The target is a phospholipid-binding protein of the PBP family from Lactobacillaceae.

Target sequence: MKINVSLDDNNFLPDKYAKFAPAENRLNDTPVTNFPITVDEVPDGTQSLAVVFVDYDSVPVAGFVWIHWLAANLPVADIPEDLVHSDVSYTHGTNSKYAQYRQDNPALTQNYVGPTPPDKTHDYTLKVLAVDTQLDLDDGYFLNDFRRAVKGHVLASASVELPARSN

Starting nanobody, numbered sequentially along the chain: EVQLVESGGGVVQPGRSLRLSCAASGFTIFHYEMHWVRQAPGKGLEWIGNIYARSLLNYNPSLKSLVTISRDDSTNTLYLQMNSLRAEDTAIYYCARENNLSNLFDYWGKGTLVTVSS

Folding the sequences together gives this model.
Amino acid sequence: MKINVSLDDNNFLPDKYAKFAPAENRLNDTPVTNFPITVDEVPDGTQSLAVVFVDYDSVPVAGFVWIHWLAANLPVADIPEDLVHSDVSYTHGTNSKYAQYRQDNPALTQNYVGPTPPDKTHDYTLKVLAVDTQLDLDDGYFLNDFRRAVKGHVLASASVELPARSN
Amino acid sequence: EVQLVESGGGVVQPGRSLRLSCAASGFTIFHYEMHWVRQAPGKGLEWIGNIYARSLLNYNPSLKSLVTISRDDSTNTLYLQMNSLRAEDTAIYYCARENNLSNLFDYWGKGTLVTVSS
């Protein structure tokens, strides 16, 4: 299984998806447009894809790993740019904006939230999982719910590091 | 120019259902948090709920079982379905757009009056 995300000429995640996103790609001054993901060599028997996008480099800054994007029950295909505005049906997971908003803002908490590293370039870890079933998850699921639901169902996974600029 | 025009109000009997429409022009509702708000006679504004993108919905907990927000992107129209209407649902109903940067409602419709009367 292989995944690809196009980086800019300086080998960063393009600004459209991150800290310097233009106004049309923001909600409440937060980048909310996800990058497209090319997915290849998916194992036979795969019934859905799942996405986990996190910042491990946030630990020295925020005190914890920051969850930027959780998506599950995606079709076995390339993942389009701006997924929430596409024709694709999937299950929305809860990101770390939940610490600020709780149940009050699903438009931010159950969506892609783009990298905004405050101090320096961070490497954001994208993982895509090939899953042998549709997972019994509702919109708003948390990472712990995902970990339990996906156990024993992962046929393959692929990971890439996506550097995002701070300046 | 951004415009929001509500329609579908009128006089209805208690226990009936009603669907309100909000026709938007000058922007694409799909890319904004769109809200329904009402004001009963002599009362303040009451938030009903909002929608972002296809399925990211939030409702006032006191109204959640009575209302459904939806939209039709081909007509750029927001909808409010109201069921089991009560006299206390008598109000002017507004649609509003939330500004993506400031988190404030920057455009409102003129409203449509719903009167629930036996």

All structures and binding effects here are computed, and would need confirming by experiment.

The first mutant is L56Q+E98Y. The binder's L56, in CDR2, rests against target H92, A107 and N111, while its E98, in CDR3, only grazes target N28. In which bin does the prediction fall: stronger binder, weaker binder, or no change?

Prediction: Weaker binder. The mutant cannot be placed reliably on the target, so its contacts are unknown. A polar glutamine may suit the leucine's site poorly, or the tyrosine may be too bulky.

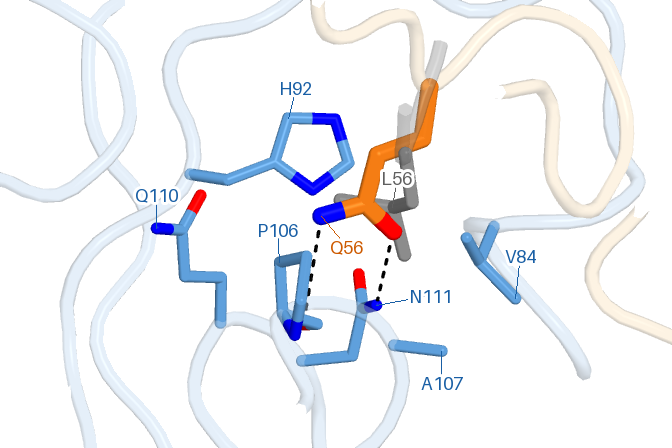
L56Q, with the old side chain in gray, the new one in orange, and target residues including H92, A107 and N111 in blue. In every panel, a dashed line is a polar contact in that particular model; some don't hold up in repeat predictions, and the text doesn't count them.

The binder's H31, in CDR1, touches target H85, and its Y52, in CDR2, lies against target L27, H85 and A107. Is H31Q+Y52M expected to gain or lose affinity?

Prediction: Likely to lose affinity. Again no dependable binding arrangement emerges. Removing both rings beside target H85 may cost packing, though the loss cannot be assigned to either substitution.

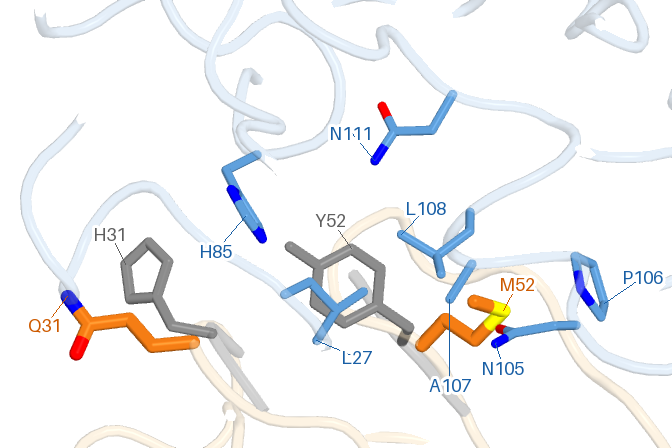
H31Q+Y52M laid onto the earlier design's pose, near target L27, H85 and A107.

The binder's N99, in CDR3, makes no lasting contact with the target. Is the design improved by N99H?

Prediction: It appears not; binding worsens. The mutant has no reliable pose, and contacts do not explain why. The asparagine may help shape its loop.

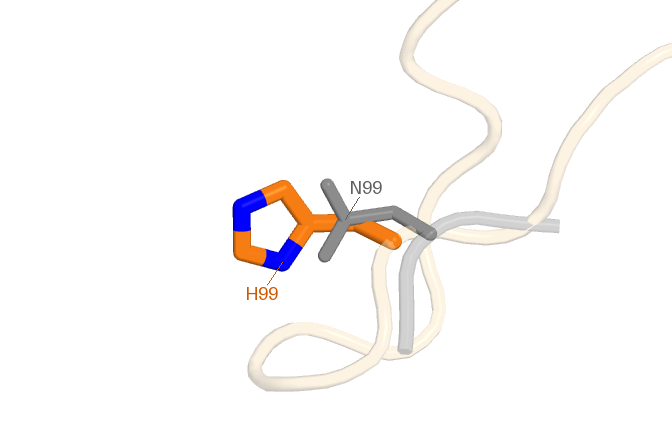
N99H, with no target residue close enough to be drawn.

Further along CDR3, L101 leans on target A23 and R26. Should we expect L101S to bind more strongly, more weakly, or just the same?

Prediction: More strongly, and this mutant becomes the running best. The serine has no stable target partner. Binder L56 picks up target P106, while binder N100 loses a backbone hydrogen bond to target D29. These shifts do not clearly account for the gain.

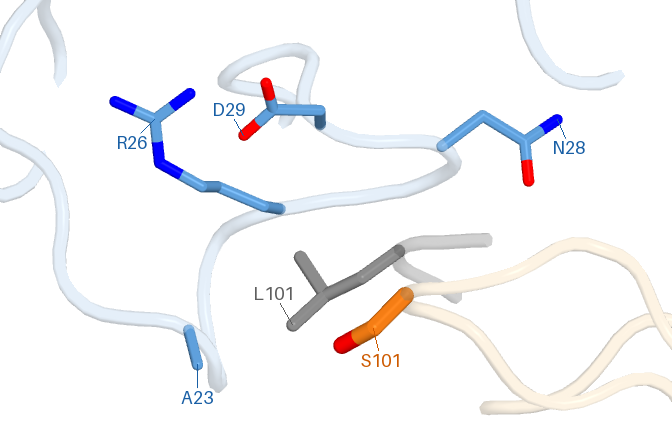
L101S beside target A23, R26, N28 and D29.

In CDR2, L57 only brushes target P106. Is L57N likely to raise or lower the computed affinity?

Prediction: Likely to lower it. The asparagine brushes the same proline, so the contacts offer no explanation. Perhaps the leucine supports the conformation of CDR2.

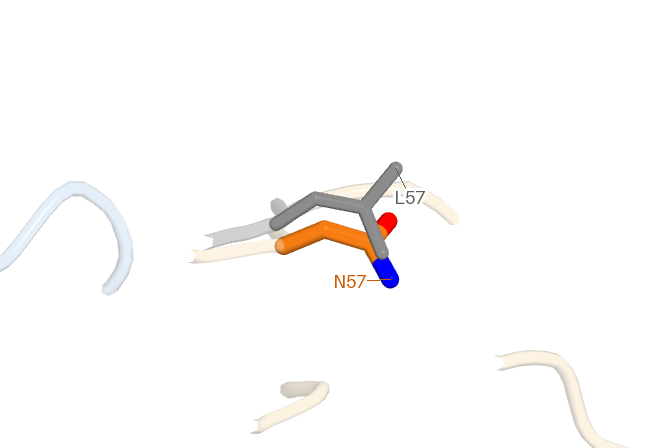
L57N, with no target residue near enough to show.

The binder's F30 and H31 both sit against target H85, and F30 also hydrogen-bonds to it through its backbone. Does F30Q+H31R improve the binder?

Prediction: It appears so, and both substitutions join the running best. Q30 keeps the phenylalanine's contacts. R31 still touches target H85, now hydrogen-bonds to it, and forms a salt bridge with target D82. Binder R54 trades a hydrogen bond to the backbone of target S86 for one to V88. The new charge pair is a plausible cause, although the arginine is not tested alone.

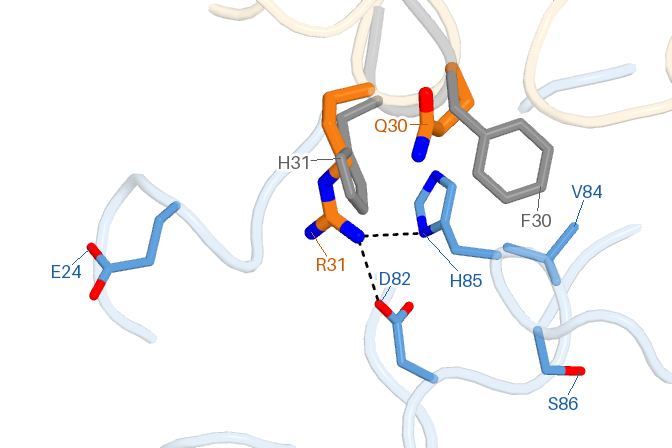
F30Q+H31R near target E24, D82 and H85.

In the running best, E33 of CDR1 contacts target A107. Where do you expect E33L to belong: stronger binder, weaker binder, or no change?

Prediction: Stronger binder, so L33 is carried forward. The leucine settles against target L27, and a hydrocarbon probably suits these nonpolar surroundings better than a carboxylate, which is costly to shield from water. Neighbours adjust too: binder S55 gains a hydrogen bond to target H92, binder Y52 now bonds to target H85 through its backbone, and binder R54 loses its bond to target D87.

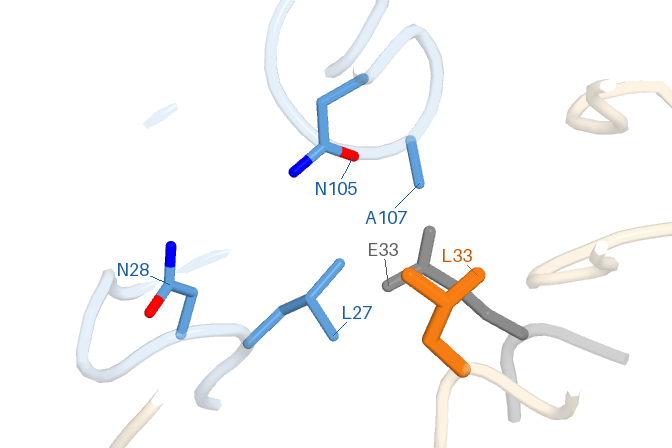
E33L with target L27, N28, N105 and A107.

The binder's N100 hydrogen-bonds to the backbone of target A23, lies against R26, and pairs backbone to backbone with N28 and D29 in the same target loop. Is N100D expected to gain or lose affinity?

Prediction: Likely to lose a great deal. The backbone pairing survives, but the A23 and R26 contacts go, as does a backbone hydrogen bond from binder N103 to target N28. Aspartate has nearly the same shape but lacks the amide's hydrogen-bond donor, and its charge may be unwelcome near target E24 and D29.

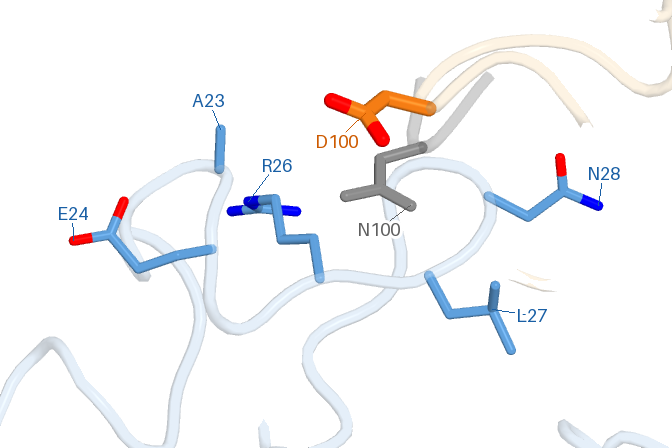
N100D beside target A23, E24, R26 and N28.

Binder Q30 contacts target H85, while binder N58 hydrogen-bonds to the backbone of target D104 and touches P106. Is the design improved by Q30F+N58Y?

Prediction: It appears not; binding worsens. F30 makes the same contacts as the glutamine, and Y58 spreads over target Q103, D104 and P106, with a hydrogen bond to D104. However, binder R31, Y52 and S55 give up contacts with target E24, H85 and H92, respectively. The added bulk may shift the binder at the expense of other sites.

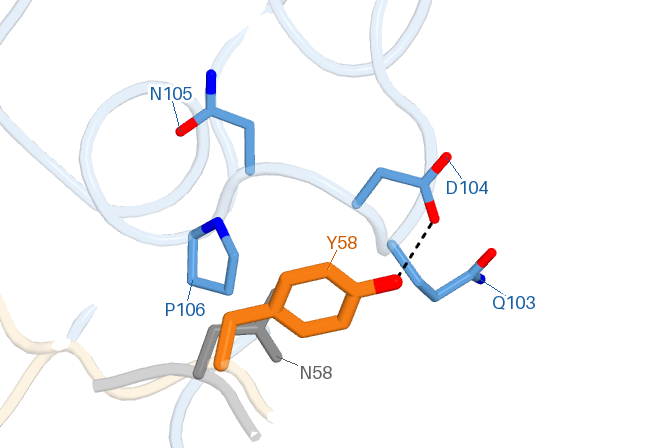
N58Y against target Q103, D104, N105 and P106.

In CDR3, E98 skims target L27 and N28, and S101 now skims target N28 and D29. Is E98Q+S101L predicted to be a stronger binder, a weaker one, or no different?

Prediction: A stronger binder, and the new running best. Q98 hydrogen-bonds to target N28, and the restored L101 again meets target A23 and R26, although binder R31, R71 and N103 lose contacts. Since serine was earlier preferred at 101, the neutral amide at 98 may be responsible, but the background has changed and neither substitution is isolated here.

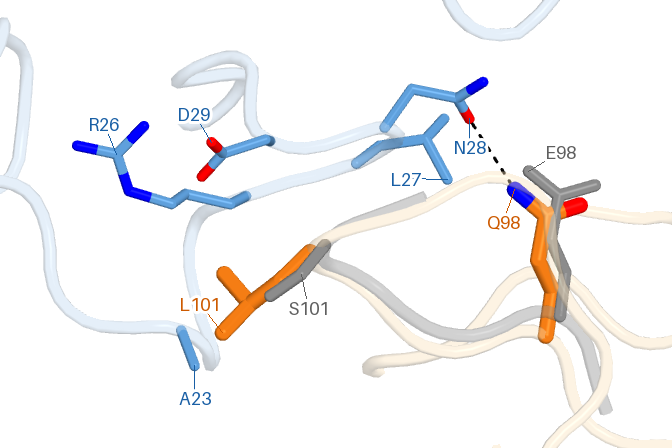
E98Q+S101L along the target loop containing A23, R26 and N28.

The binder's L56 now nestles among target V84, H92, A107, Q110 and N111. Would you expect L56T to gain or lose affinity?

Prediction: Likely to lose affinity, by a large margin. Threonine reaches only target P106. Binder Y52 loses its backbone bond to target H85, and binder S55 its packing against target H92. A short, polar side chain probably cannot fill the space that leucine occupies.

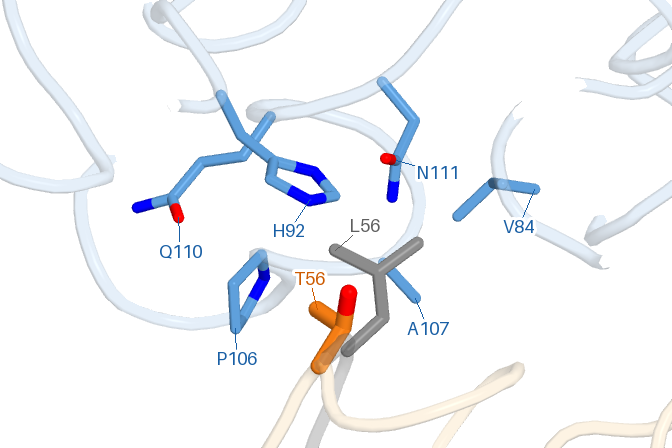
L56T among target V84, H92, P106, A107, Q110 and N111.

Return to binder N100, whose side chain bonds to the backbone of target A23 and rests on R26. Does N100K make a better binder?

Prediction: It appears not; binding weakens. Lysine keeps the backbone pairing with target N28 and D29, but touches E24 in place of A23 and R26. Contacts shift elsewhere, and binder R31 loses its hydrogen bond to target E24. Lysine may be too long to reproduce the asparagine's fit.

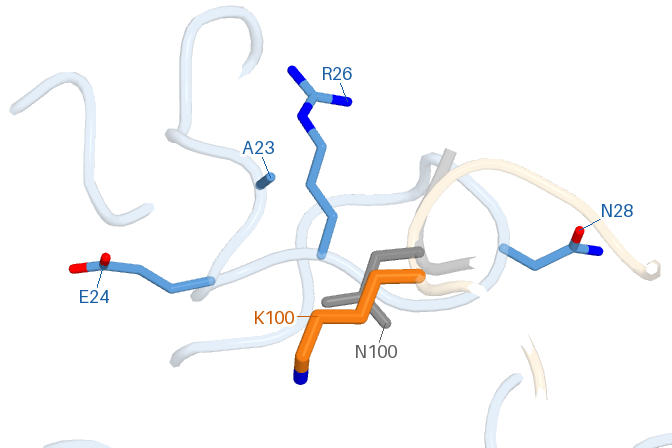
N100K near target A23, E24, R26 and N28.

L104, in the binder's CDR3, has no persistent target contact. Which bin do you predict for L104S: stronger, weaker, or no change?

Prediction: Essentially no change, and the running best keeps its leucine. Serine also has no regular partner on the target, which may be why the exchange is tolerated.

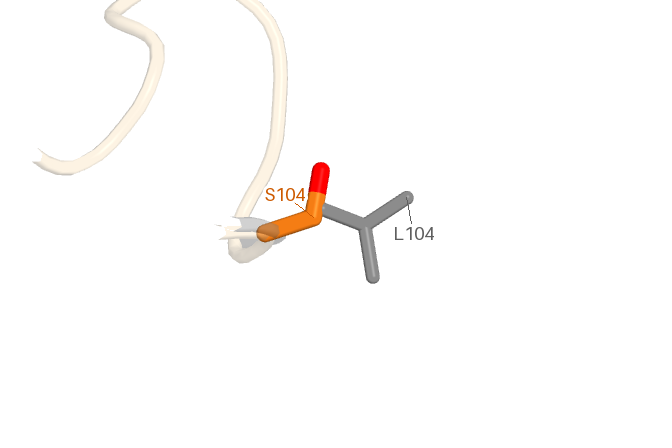
L104S, with no target residue within drawing range.

The binder's N58 bonds to the backbone of target D104 and sits against P106. Is N58Q likely to gain or lose modelled affinity?

Prediction: Likely neither; affinity probably holds, and N58 stays. Glutamine keeps those contacts, adds a hydrogen bond to the backbone of target Q103, and presses against D104. The cost of ordering a longer side chain may cancel the benefit.

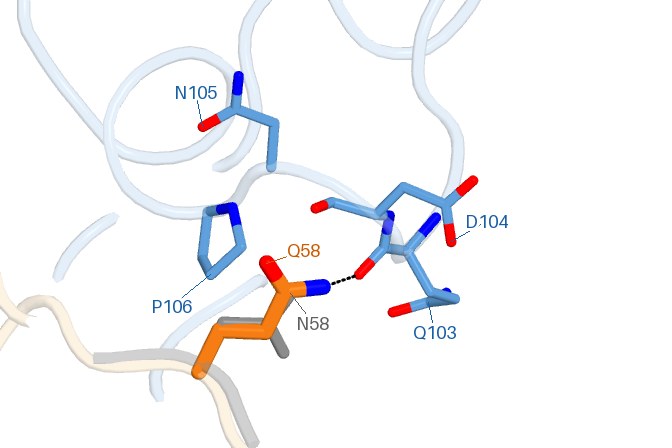
N58Q beside target Q103, D104, N105 and P106.

In CDR2, A53 sets its methyl group against target V84, while L57 just reaches target P106. Is the binder improved by A53G+L57I?

Prediction: It appears not; binding worsens greatly. G53 makes only glancing contact with target V84 and H85, and I57 remains marginal. Binder R54 gains contacts with target V84 and D87, but binder Y52 loses its backbone bond to target H85, and binder S55 its packing on H92. Glycine may remove useful packing and loosen the loop. Isoleucine could also contribute, since L57N was unfavorable on its own.

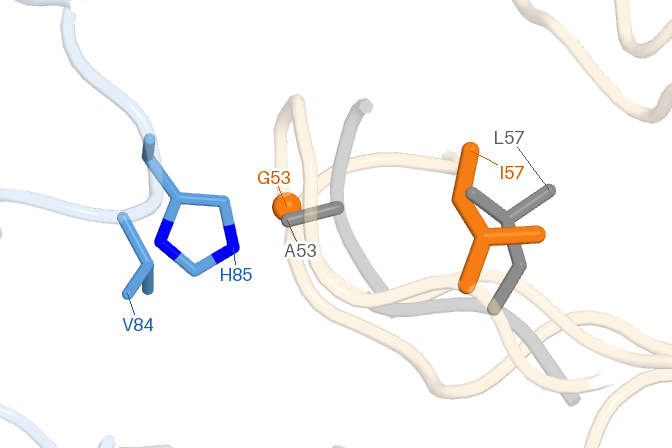
A53G+L57I with target V84 and H85.

The binder's Y52 now lies against target L27, V32, H85 and A107, and its backbone bonds to H85. Should Y52I be expected to gain or lose affinity?

Prediction: Likely to lose affinity heavily. Isoleucine retains the backbone bond but packs only against target A107, and binder R31 loses its bond to target E24. Being hydrophobic is apparently not enough here: the site seems to need the reach and broad face of the ring.

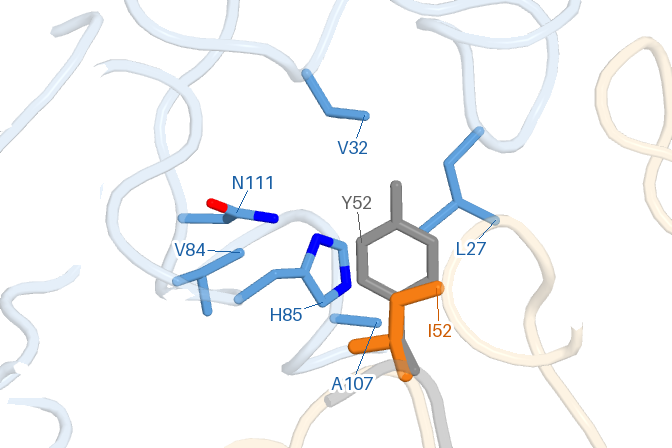
Y52I among target residues including L27, V32, H85 and A107.

Binder R31 forms a salt bridge with target D82 and hydrogen-bonds to H85 and the backbone of E24. Binder N100 holds the target loop at A23, R26, N28 and D29. Is R31F+N100R predicted to be stronger, weaker, or unchanged?

Prediction: A weaker binder, so neither substitution is kept. F31 merely rests on target H85. R100 keeps the backbone pairing and bonds to the backbones of target E24 and R26, but leaves A23. Binder L33, Y52 and S55 also lose contacts. The missing salt bridge and the longer side chain at 100 could each contribute.

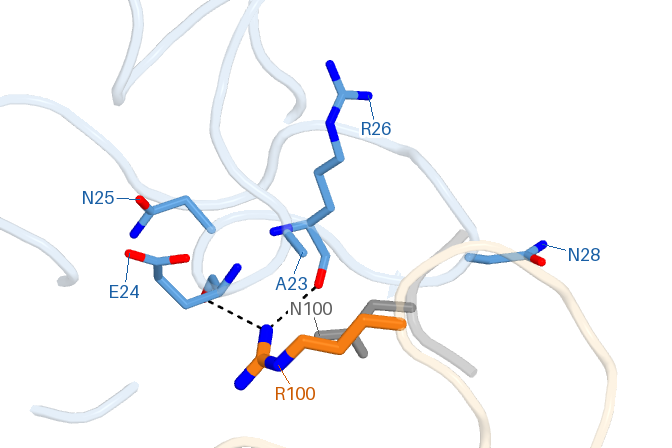
N100R beside target A23, E24, R26 and N28.

The best design overall is the starting nanobody with F30Q+H31R+E33L+E98Q, position 101 having returned to leucine. It is predicted to bind far better than the start, and its interface is modelled with confidence.

Final sequence: EVQLVESGGGVVQPGRSLRLSCAASGFTIQRYLMHWVRQAPGKGLEWIGNIYARSLLNYNPSLKSLVTISRDDSTNTLYLQMNSLRAEDTAIYYCARQNNLSNLFDYWGKGTLVTVSS

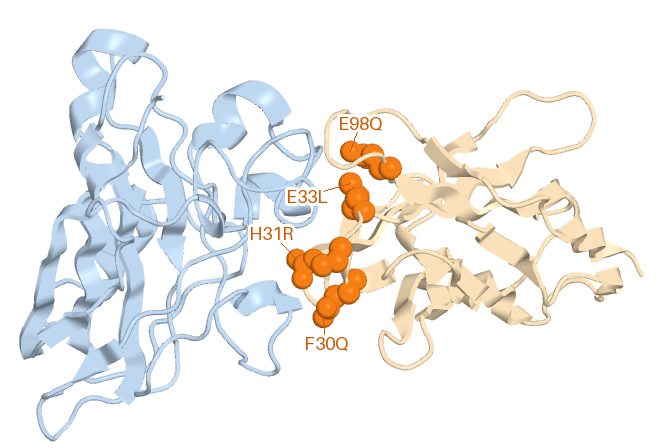
The whole final complex, with the target in pale blue, the binder in pale orange, and the side chains that differ from the start as orange spheres.

What, then, does this target want from a binder? In CDR2, the predictions favor close packing: a tyrosine at 52 spanning target L27, V32, H85 and A107, and a leucine at 56 among target V84, H92, A107, Q110 and N111. They also favor keeping A53 and L57, while either asparagine or glutamine serves at 58. In CDR1, they favor a nonpolar leucine at 33 against target L27, and an arginine at 31, alongside Q30, reaching target D82 and H85. In CDR3, they favor neutral amides facing the target loop from A23 to D29: asparagine at 100 and, less certainly, glutamine at 98. Both serine and leucine appear in improved designs at 101, and 104 tolerates either.

The predictions argue against isoleucine at 52, a short polar residue at 56, and a charge of either sign at 100. They also caution against assuming that extra contacts will help, or that binder residues with little or no target contact, such as L57 and N99, are free to change.